# Mutating a nanobody against a MoaF-like protein

The target is a MoaF-like domain-containing protein from Bacteroidota.

Target sequence: MEAQGQPFRKIETGILTLDVPKSPYPAIGKRVEVDFGEISFVLDFKDQEQMNFKGQNGAMDSVAYTATEIAPNVYMVYWHEPHVGDSVVHIQDFTQSVVYKNITSRNGEFLHLKGTLKIVN

Starting nanobody, numbered sequentially rather than by an antibody scheme: QVQLVESGGGLVQPGGSLRLSCAASGFVFRLSSMYWVRQAPGKGPEWLSHMDMGDGNTKYTDSVKGRFTISRDNAKNTLYLQMNSLKPDDTAVYYCVARAIEYFGEYYWGQGTQVTVSS

Here is the predicted structure of the unmutated complex.
């Protein structure tokens, strides 16, 4: 820190999908396994906008997602599931291989999970 | 495959009590929201009560509040509905319904158990 002041840091603010530039997401074209203990999913990131995911029982869905880098190798990845009305946010830390999941259901249930993640090809 | 099997229904006189059970399998029960729904003949389904994941928040419709109690035993994968002060208008098929996150928020219904309240 300099004695006369710190360099000004430019932080973009506003509507995340409109006003903040998208960050490169490292799992595009790859699969991410997320494991929350008794429940796990495979997230298949098809491109910058579409992700298909599959539960351990074989159930599948497809969503539009957004990924935002919030710290080095840490991404906020979020989507809405239009068929059931749930909204999901992941915080994915690829350095520590940890994921946090928040689900808000159409009925107002608010579920929070912590798990592990792993990129697989 | 999700399976929900209700039991404990039957014929009971007005003012009586019944306890319904719902045995669950094929999903992670403790990570699910659970519901009791009833359907009387010729009427639409009535969502009576639910319990959020774990032993979380409970809610009841006004017609049963104070008379019915929802509970769960996560160790036994079983949902319960204690029904007290039963009335003829409580006559219906009672369904156990689950919403499990590994099935992406879909509702799964049991086969139902008949409750008949009559003199």
């Amino acid at each position: 820190m300099e004695a006369q002041g710190q360099p000004f840091r430019k932080i973009e603010t506003g509507i995340l999908t409109l006003d903040v530039p998208k960050s490169p997401y490292p799992a595009i074209g790859k699969r991410v396994e997320v494991d929350f203990g008794e429940i796990s999913f495979v997230l298949d990131f098809k491109d910058q906008e579409q992700m298909n995911f599959k539960g351990q029982n074989g159930a599948m869905d497809s969503v539009a997602y957004t990924a935002t880098e919030i710290a080095p190798n840490v991404y906020m990845v979020y989507w809405h599931e239009p068929h059931v009305g749930d909204s999901v946010v992941h915080i994915q830390d690829f350095t520590q291989s940890v994921v946090y999941k928040n689900i808000t259901s159409r009925n107002g249930e608010f579920l929070h999970l912590k798990g592990t993640l792993k990129i697989v090809n | 495959q999700v399976q929900l099997v209700e039991s404990g229904g039957g014929l009971v006189q007005p003012g009586g009590s019944l306890r319904l059970s719902c045995a669950a399998s094929g999903f992670v029960f403790r990570l699910s929201s659970m519901y009791w729904v009833r359907q009387a003949p010729g009427k639409g389904p009535e969502w009576l009560s639910h319990m959020d994941m774990g032993d979380g928040n409970t809610k009841y419709t006004d017609s049963v509040k104070g008379r019915f109690t929802i509970s769960r035993d996560n160790a036994k994968n079983t949902l319960y509905l204690q029904m007290n002060s039963l009335k003829p208008d409580d006559t219906a098929v009672y369904y156990c319904v689950a919403r499990a996150i590994e099935y992406f928020g879909e509702y799964y219904w049991g086969q139902g158990t008949q409750v008949t309240v009559s003199s």

All structures and binding effects described here are computed predictions, not experimental measurements.

## Mutant 1: E102L

In the nanobody's CDR3, E102 rests against target I39 and forms a backbone hydrogen bond with target N57. Leucine brings a predicted loss, so the starting design remains the incumbent, the best design so far. The mutant has no reliable modelled pose. Leucine could in principle make both contacts, which suggests that glutamate's polar side chain also matters.

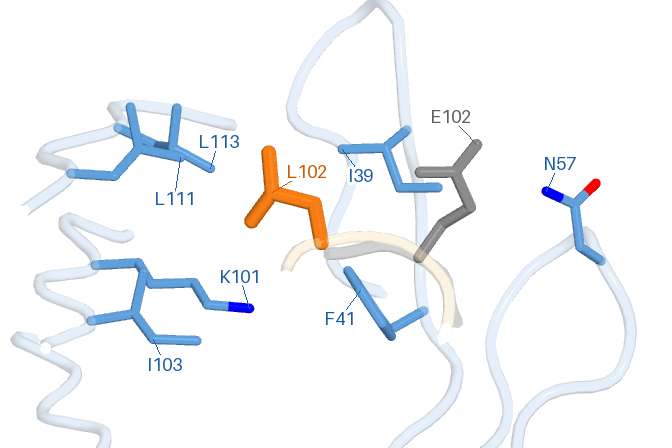
E102L near target I39, F41 and N57, with the old side chain in gray, the new one in orange and target residues in blue. These views use one predicted model apiece and draw its polar contacts as dashes; the text follows the consensus of the predictions, so the two can differ.

## Mutant 2: S33N + Y103L + F104Y

S33 in CDR1 hydrogen-bonds to target E109. In CDR3, Y103 touches target N57, while F104 covers a largely nonpolar patch of target F41, F53, K54, G55, A59 and M60. The combination is a predicted loss and is dropped. Its placement is uncertain, and no single mutation can be blamed.

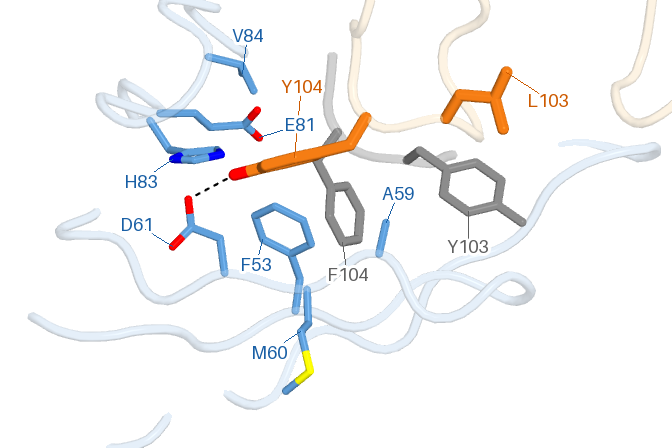
F104Y and Y103L, with target F53, A59, M60 and D61.

## Mutant 3: F104P

Proline replaces the phenylalanine on the patch around target F41 and F53. A large predicted gain makes this mutant the incumbent.

P104 keeps all the old partners except target K54, and contacts shift elsewhere in CDR3. Nanobody R99 trades its salt bridge with target E109 for one with E81 and now leans on target V84. Nanobody E102 exchanges its bond to target N57 for a backbone-to-backbone hydrogen bond with Q56. Proline restricts backbone rotation, so it may hold the loop in a better-fitting shape while still covering the patch.

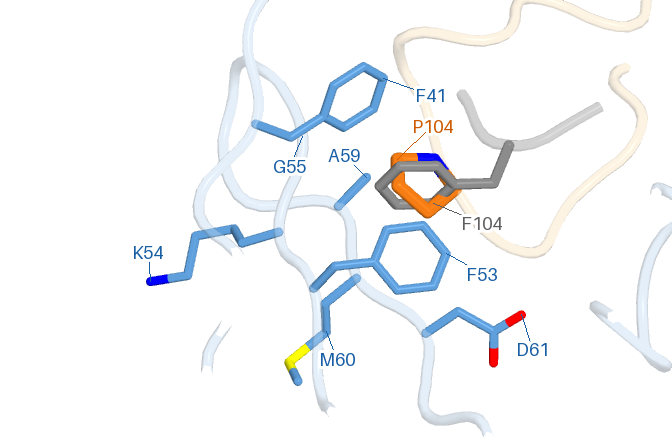
F104P, with target F41, F53, G55, A59 and M60.

## Mutant 4: M53W + P104F + Y107L

M53 in CDR2 contacts target L111, and P104 occupies the nonpolar patch. Y107 in CDR3 lies against target V84 and hydrogen-bonds to its backbone. Together the mutations give a predicted loss, and none is kept.

W53 reaches target I103, S105, E109 and L111, and F104 returns to the patch, but L107 finds no lasting partner. The links to target E81 and Q56 that arrived with proline vanish, as does nanobody R99's contact with target V84. This fits a loop-shaping role for proline, though the three effects cannot be separated.

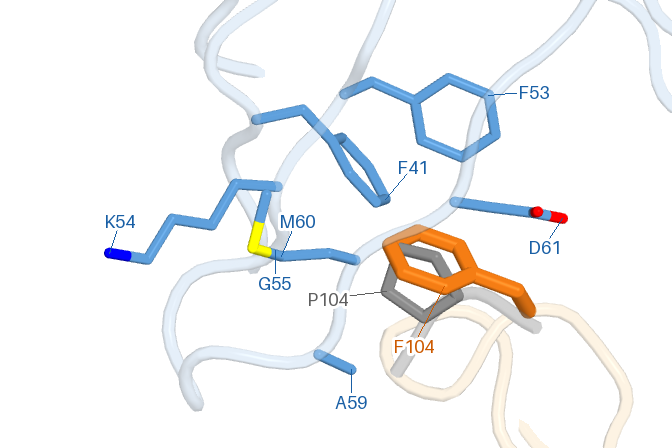
P104F, with target F41, F53, K54, A59 and M60.

## Mutant 5: D52L

D52 in CDR2 sits against target E109, putting two negative charges close together. With leucine the predicted loss is large, and aspartate stays. L52 removes the like-charge pairing and touches target N107 and E109, so the contacts do not explain the result. A hydrophobic side chain may simply suit these polar neighbours poorly.

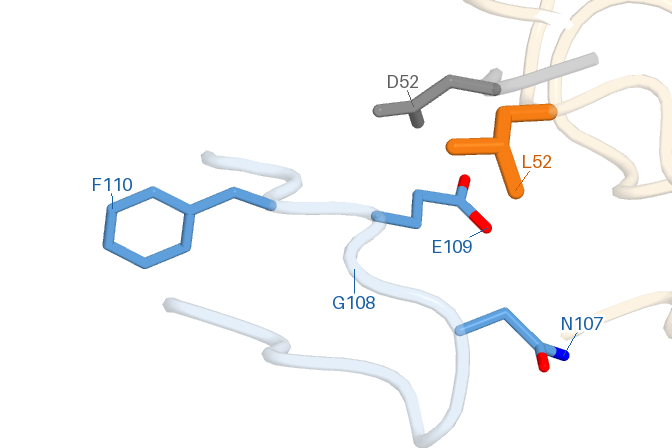
D52L, with target N107, G108, E109 and F110.

## Mutant 6: P104I

Isoleucine takes proline's place against target F41, F53, G55, A59 and M60. The incumbent stands, as the mutant shows a large predicted loss.

I104 still covers the patch, gaining target K54 and losing M60, and nanobody V28 picks up target I39. However, CDR3 loses the salt bridge to target E81, Y103's contact with target A59, and the hydrogen bond to target V84. Hydrophobicity alone seems insufficient here, since neither isoleucine nor phenylalanine supports the surrounding contacts as proline does.

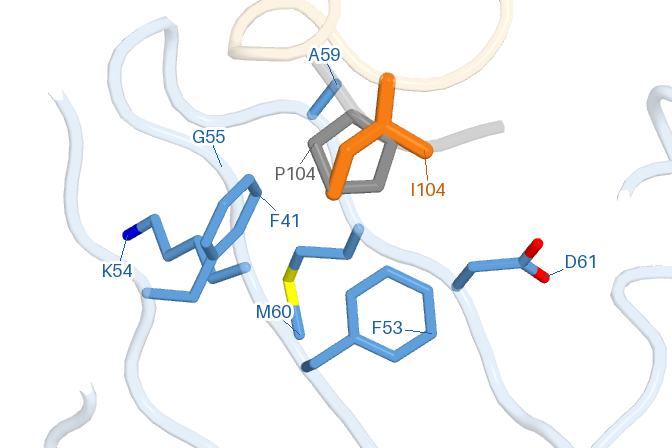
P104I, with target F41, F53, K54, G55 and A59.

## Mutant 7: R30S + P104F + Y107L

R30 in CDR1 forms a salt bridge with target E38, P104 sits on the patch, and Y107 meets target V84. A large predicted loss rules this set out, and no dependable pose emerges. Mutant 4 shares the two CDR3 mutations and keeps its pose, hinting that the salt bridge matters, although that mutant also carries M53W.

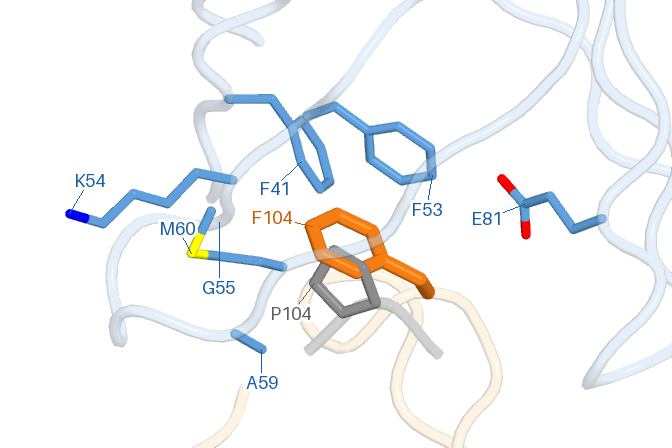
P104F, with target F41, F53, A59, M60 and E81.

## Mutant 8: E102P

E102 now touches target I39 and Q56, and its backbone pairs with that of Q56. Proline here causes a large predicted loss and is rejected. The binding mode becomes uncertain. Like leucine, proline removes the carboxylate, and its constrained backbone, which lacks an amide hydrogen, may also disrupt the pairing.

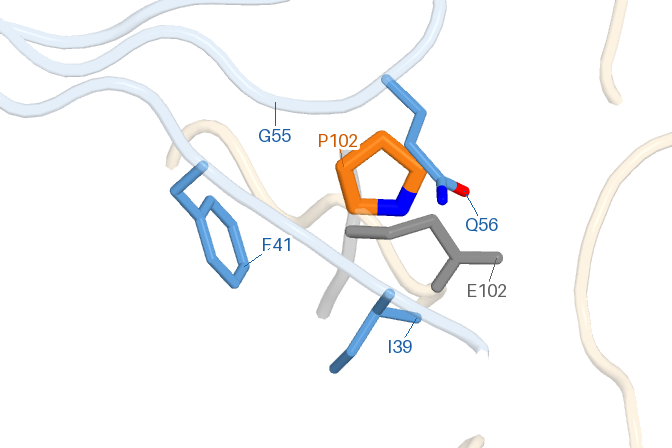
E102P laid onto the incumbent's pose, with target I39, F41, G55 and Q56.

## Mutant 9: Y107S

Y107 offers target V84 both a ring to lie against and a hydrogen bond. Shrinking it to serine produces a large predicted loss, so tyrosine remains. The mutant cannot be placed with confidence. Serine keeps a hydroxyl but probably lacks the reach and surface to engage the valine.

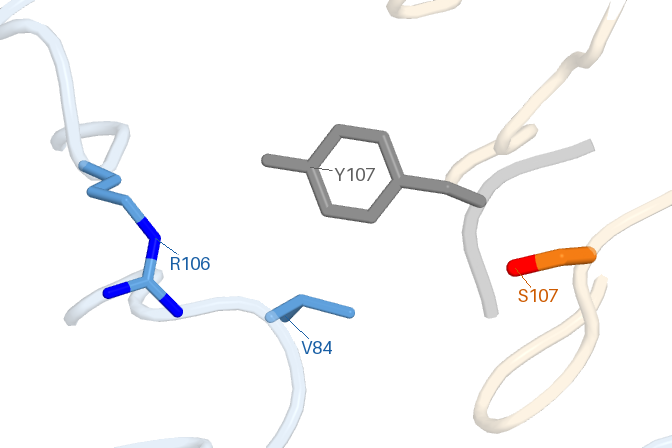
Y107S, with target V84 and R106.

## Mutant 10: R99Y

R99 in CDR3 forms salt bridges with target E81 and D86 and touches target V84. The outcome is a predicted loss, leaving the incumbent unchanged.

Y99 retains only V84. New contacts appear with target S105, N107 and M60, while nanobody I101 leaves target I103 and Y107 loses its hydrogen bond. The additions apparently cannot replace a positive charge beside two acidic side chains.

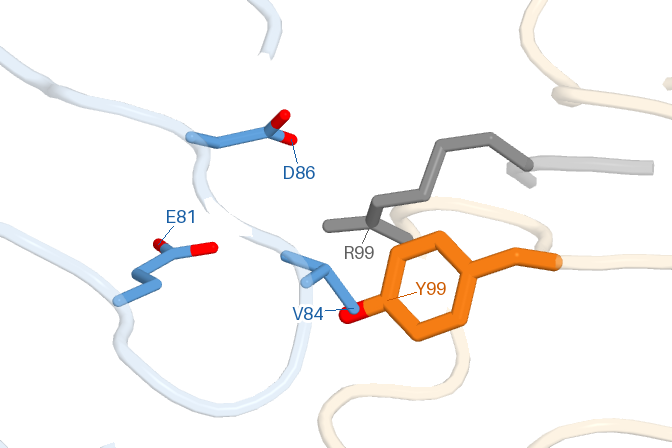
R99Y, with target E81, V84 and D86.

## Mutant 11: S33Y + H50N + G105T

S33 hydrogen-bonds to target E109, H50 in CDR2 contacts target N107, and G105 in CDR3 only grazes target D61, H83 and V84. The trio is discarded after a large predicted loss. With three changes and no trustworthy pose, the cause remains open.

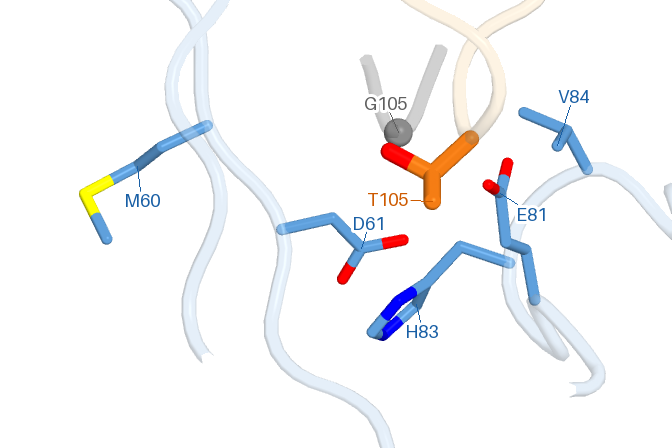
G105T laid onto the incumbent's pose, with target D61, H83 and V84.

## Mutant 12: R30G

This mutation removes the side chain that pairs with target E38. It gives a large predicted loss, and arginine is retained. As in mutant 7, the pose is unreliable. The salt bridge plausibly anchors CDR1, though glycine may also loosen the loop.

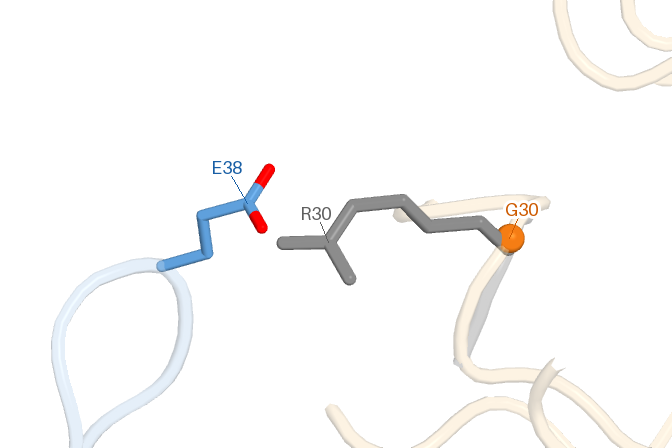
R30G laid onto the incumbent's pose, with target E38.

## Mutant 13: Y103R

Y103 hydrogen-bonds to target N57 and rests on target A59. Arginine leads to a large predicted loss and is not adopted. No clear pose is found. A flexible, charged side chain may be a poor substitute for a flat ring on these uncharged residues.

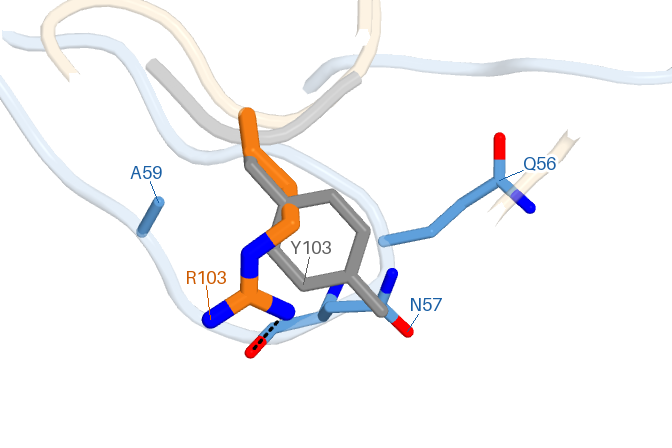
Y103R, with target Q56, N57 and A59.

## Mutant 14: Y107F

Phenylalanine keeps the ring that contacts target V84 but lacks tyrosine's hydroxyl. This is a predicted gain, and the mutant becomes the incumbent.

F107 gives up the hydrogen bond and lies against target V84 and R106. Read alongside the serine mutant, and leucine's lack of steady contact in mutant 4, this suggests that the aromatic ring is the useful part.

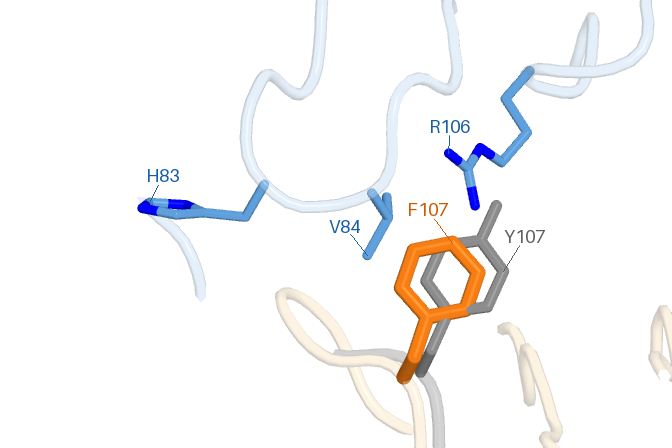
Y107F, with target H83, V84 and R106.

## Mutant 15: S33W + D55G + E106S

In the current incumbent, neither S33 nor D55 in CDR2 has a persistent target contact, and E106 in CDR3 only brushes target V84. A predicted gain carries all three mutations forward.

W33 spreads across target I103, S105, E109 and L111 and hydrogen-bonds to E109. Nanobody H50 also bonds to that glutamate, while nanobody D52 no longer crowds it. G55 and S106 contribute little direct contact. Tryptophan's broad ring and NH donor offer an attractive explanation, but removing two negative charges may also help, and no mutant separates these effects.

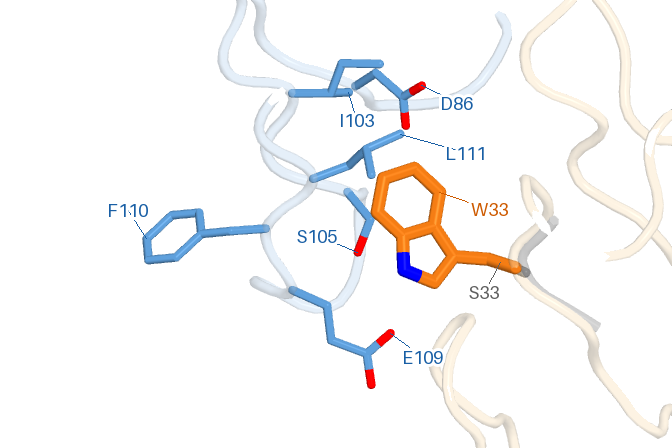
S33W, with target I103, S105, E109 and L111.

## Mutant 16: I101T + Y103F + G105R

In CDR3, I101 contacts target I39 and I103, Y103 lies against target Q56 and A59, and G105 skims target M60, D61, H83 and V84. The result is a predicted loss, and the incumbent holds.

R105 adds a salt bridge to target D61 and a hydrogen bond to target H83. However, T101 leaves both target isoleucines for L111, and F103 shifts from target A59 to N57. Nanobody P104 loses target F41, and W33 loses its hydrogen bond. The new polar contacts probably fail to repay the disturbed packing, though no one mutation is isolated.

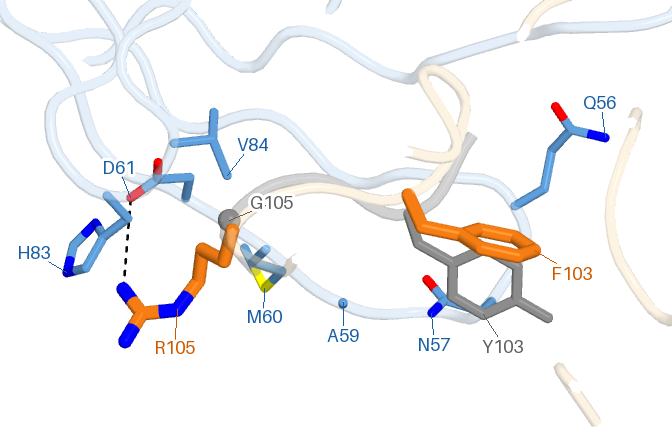
G105R and Y103F, with target Q56, N57, A59, M60, D61 and H83.

## The final design

Mutant 15 is the best overall, with a confidently modelled interface and a large predicted gain over the start. It carries S33W + D55G + F104P + E106S + Y107F.

Final sequence: QVQLVESGGGLVQPGGSLRLSCAASGFVFRLSWMYWVRQAPGKGPEWLSHMDMGGGNTKYTDSVKGRFTISRDNAKNTLYLQMNSLKPDDTAVYYCVARAIEYPGSFYWGQGTQVTVSS

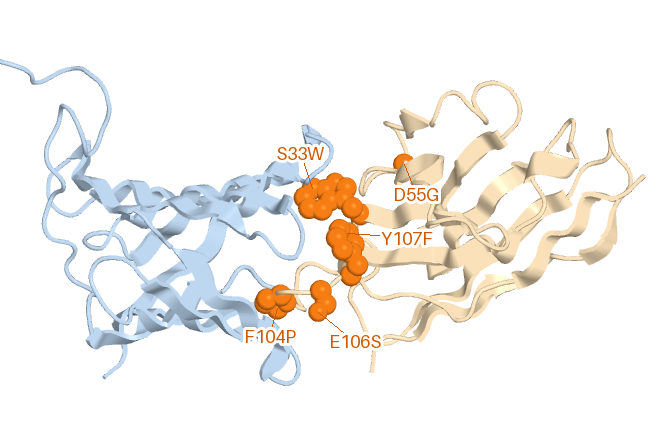
The final complex, with the target in pale blue, the nanobody in pale orange and the mutated side chains as orange spheres.

## What the target wants

The predictions favor proline at nanobody position 104, over the patch around target F41, F53 and M60, and phenylalanine at 107, against target V84 and R106. They favor arginines at 30, facing target E38, and at 99, facing target E81 and D86. Glutamate at 102 and tyrosine at 103 suit the stretch from target Q56 to A59.

Two preferences rest only on combined mutations: tryptophan at nanobody position 33, beside target E109 and L111, and isoleucine at 101, against target I39 and I103.

The predictions argue against removing either arginine, shrinking the ring at 107, or placing leucine at 52, leucine or proline at 102, arginine at 103, or a bulkier hydrophobic residue at 104. Extra contacts appear worthwhile only when the existing fit of CDR3 survives.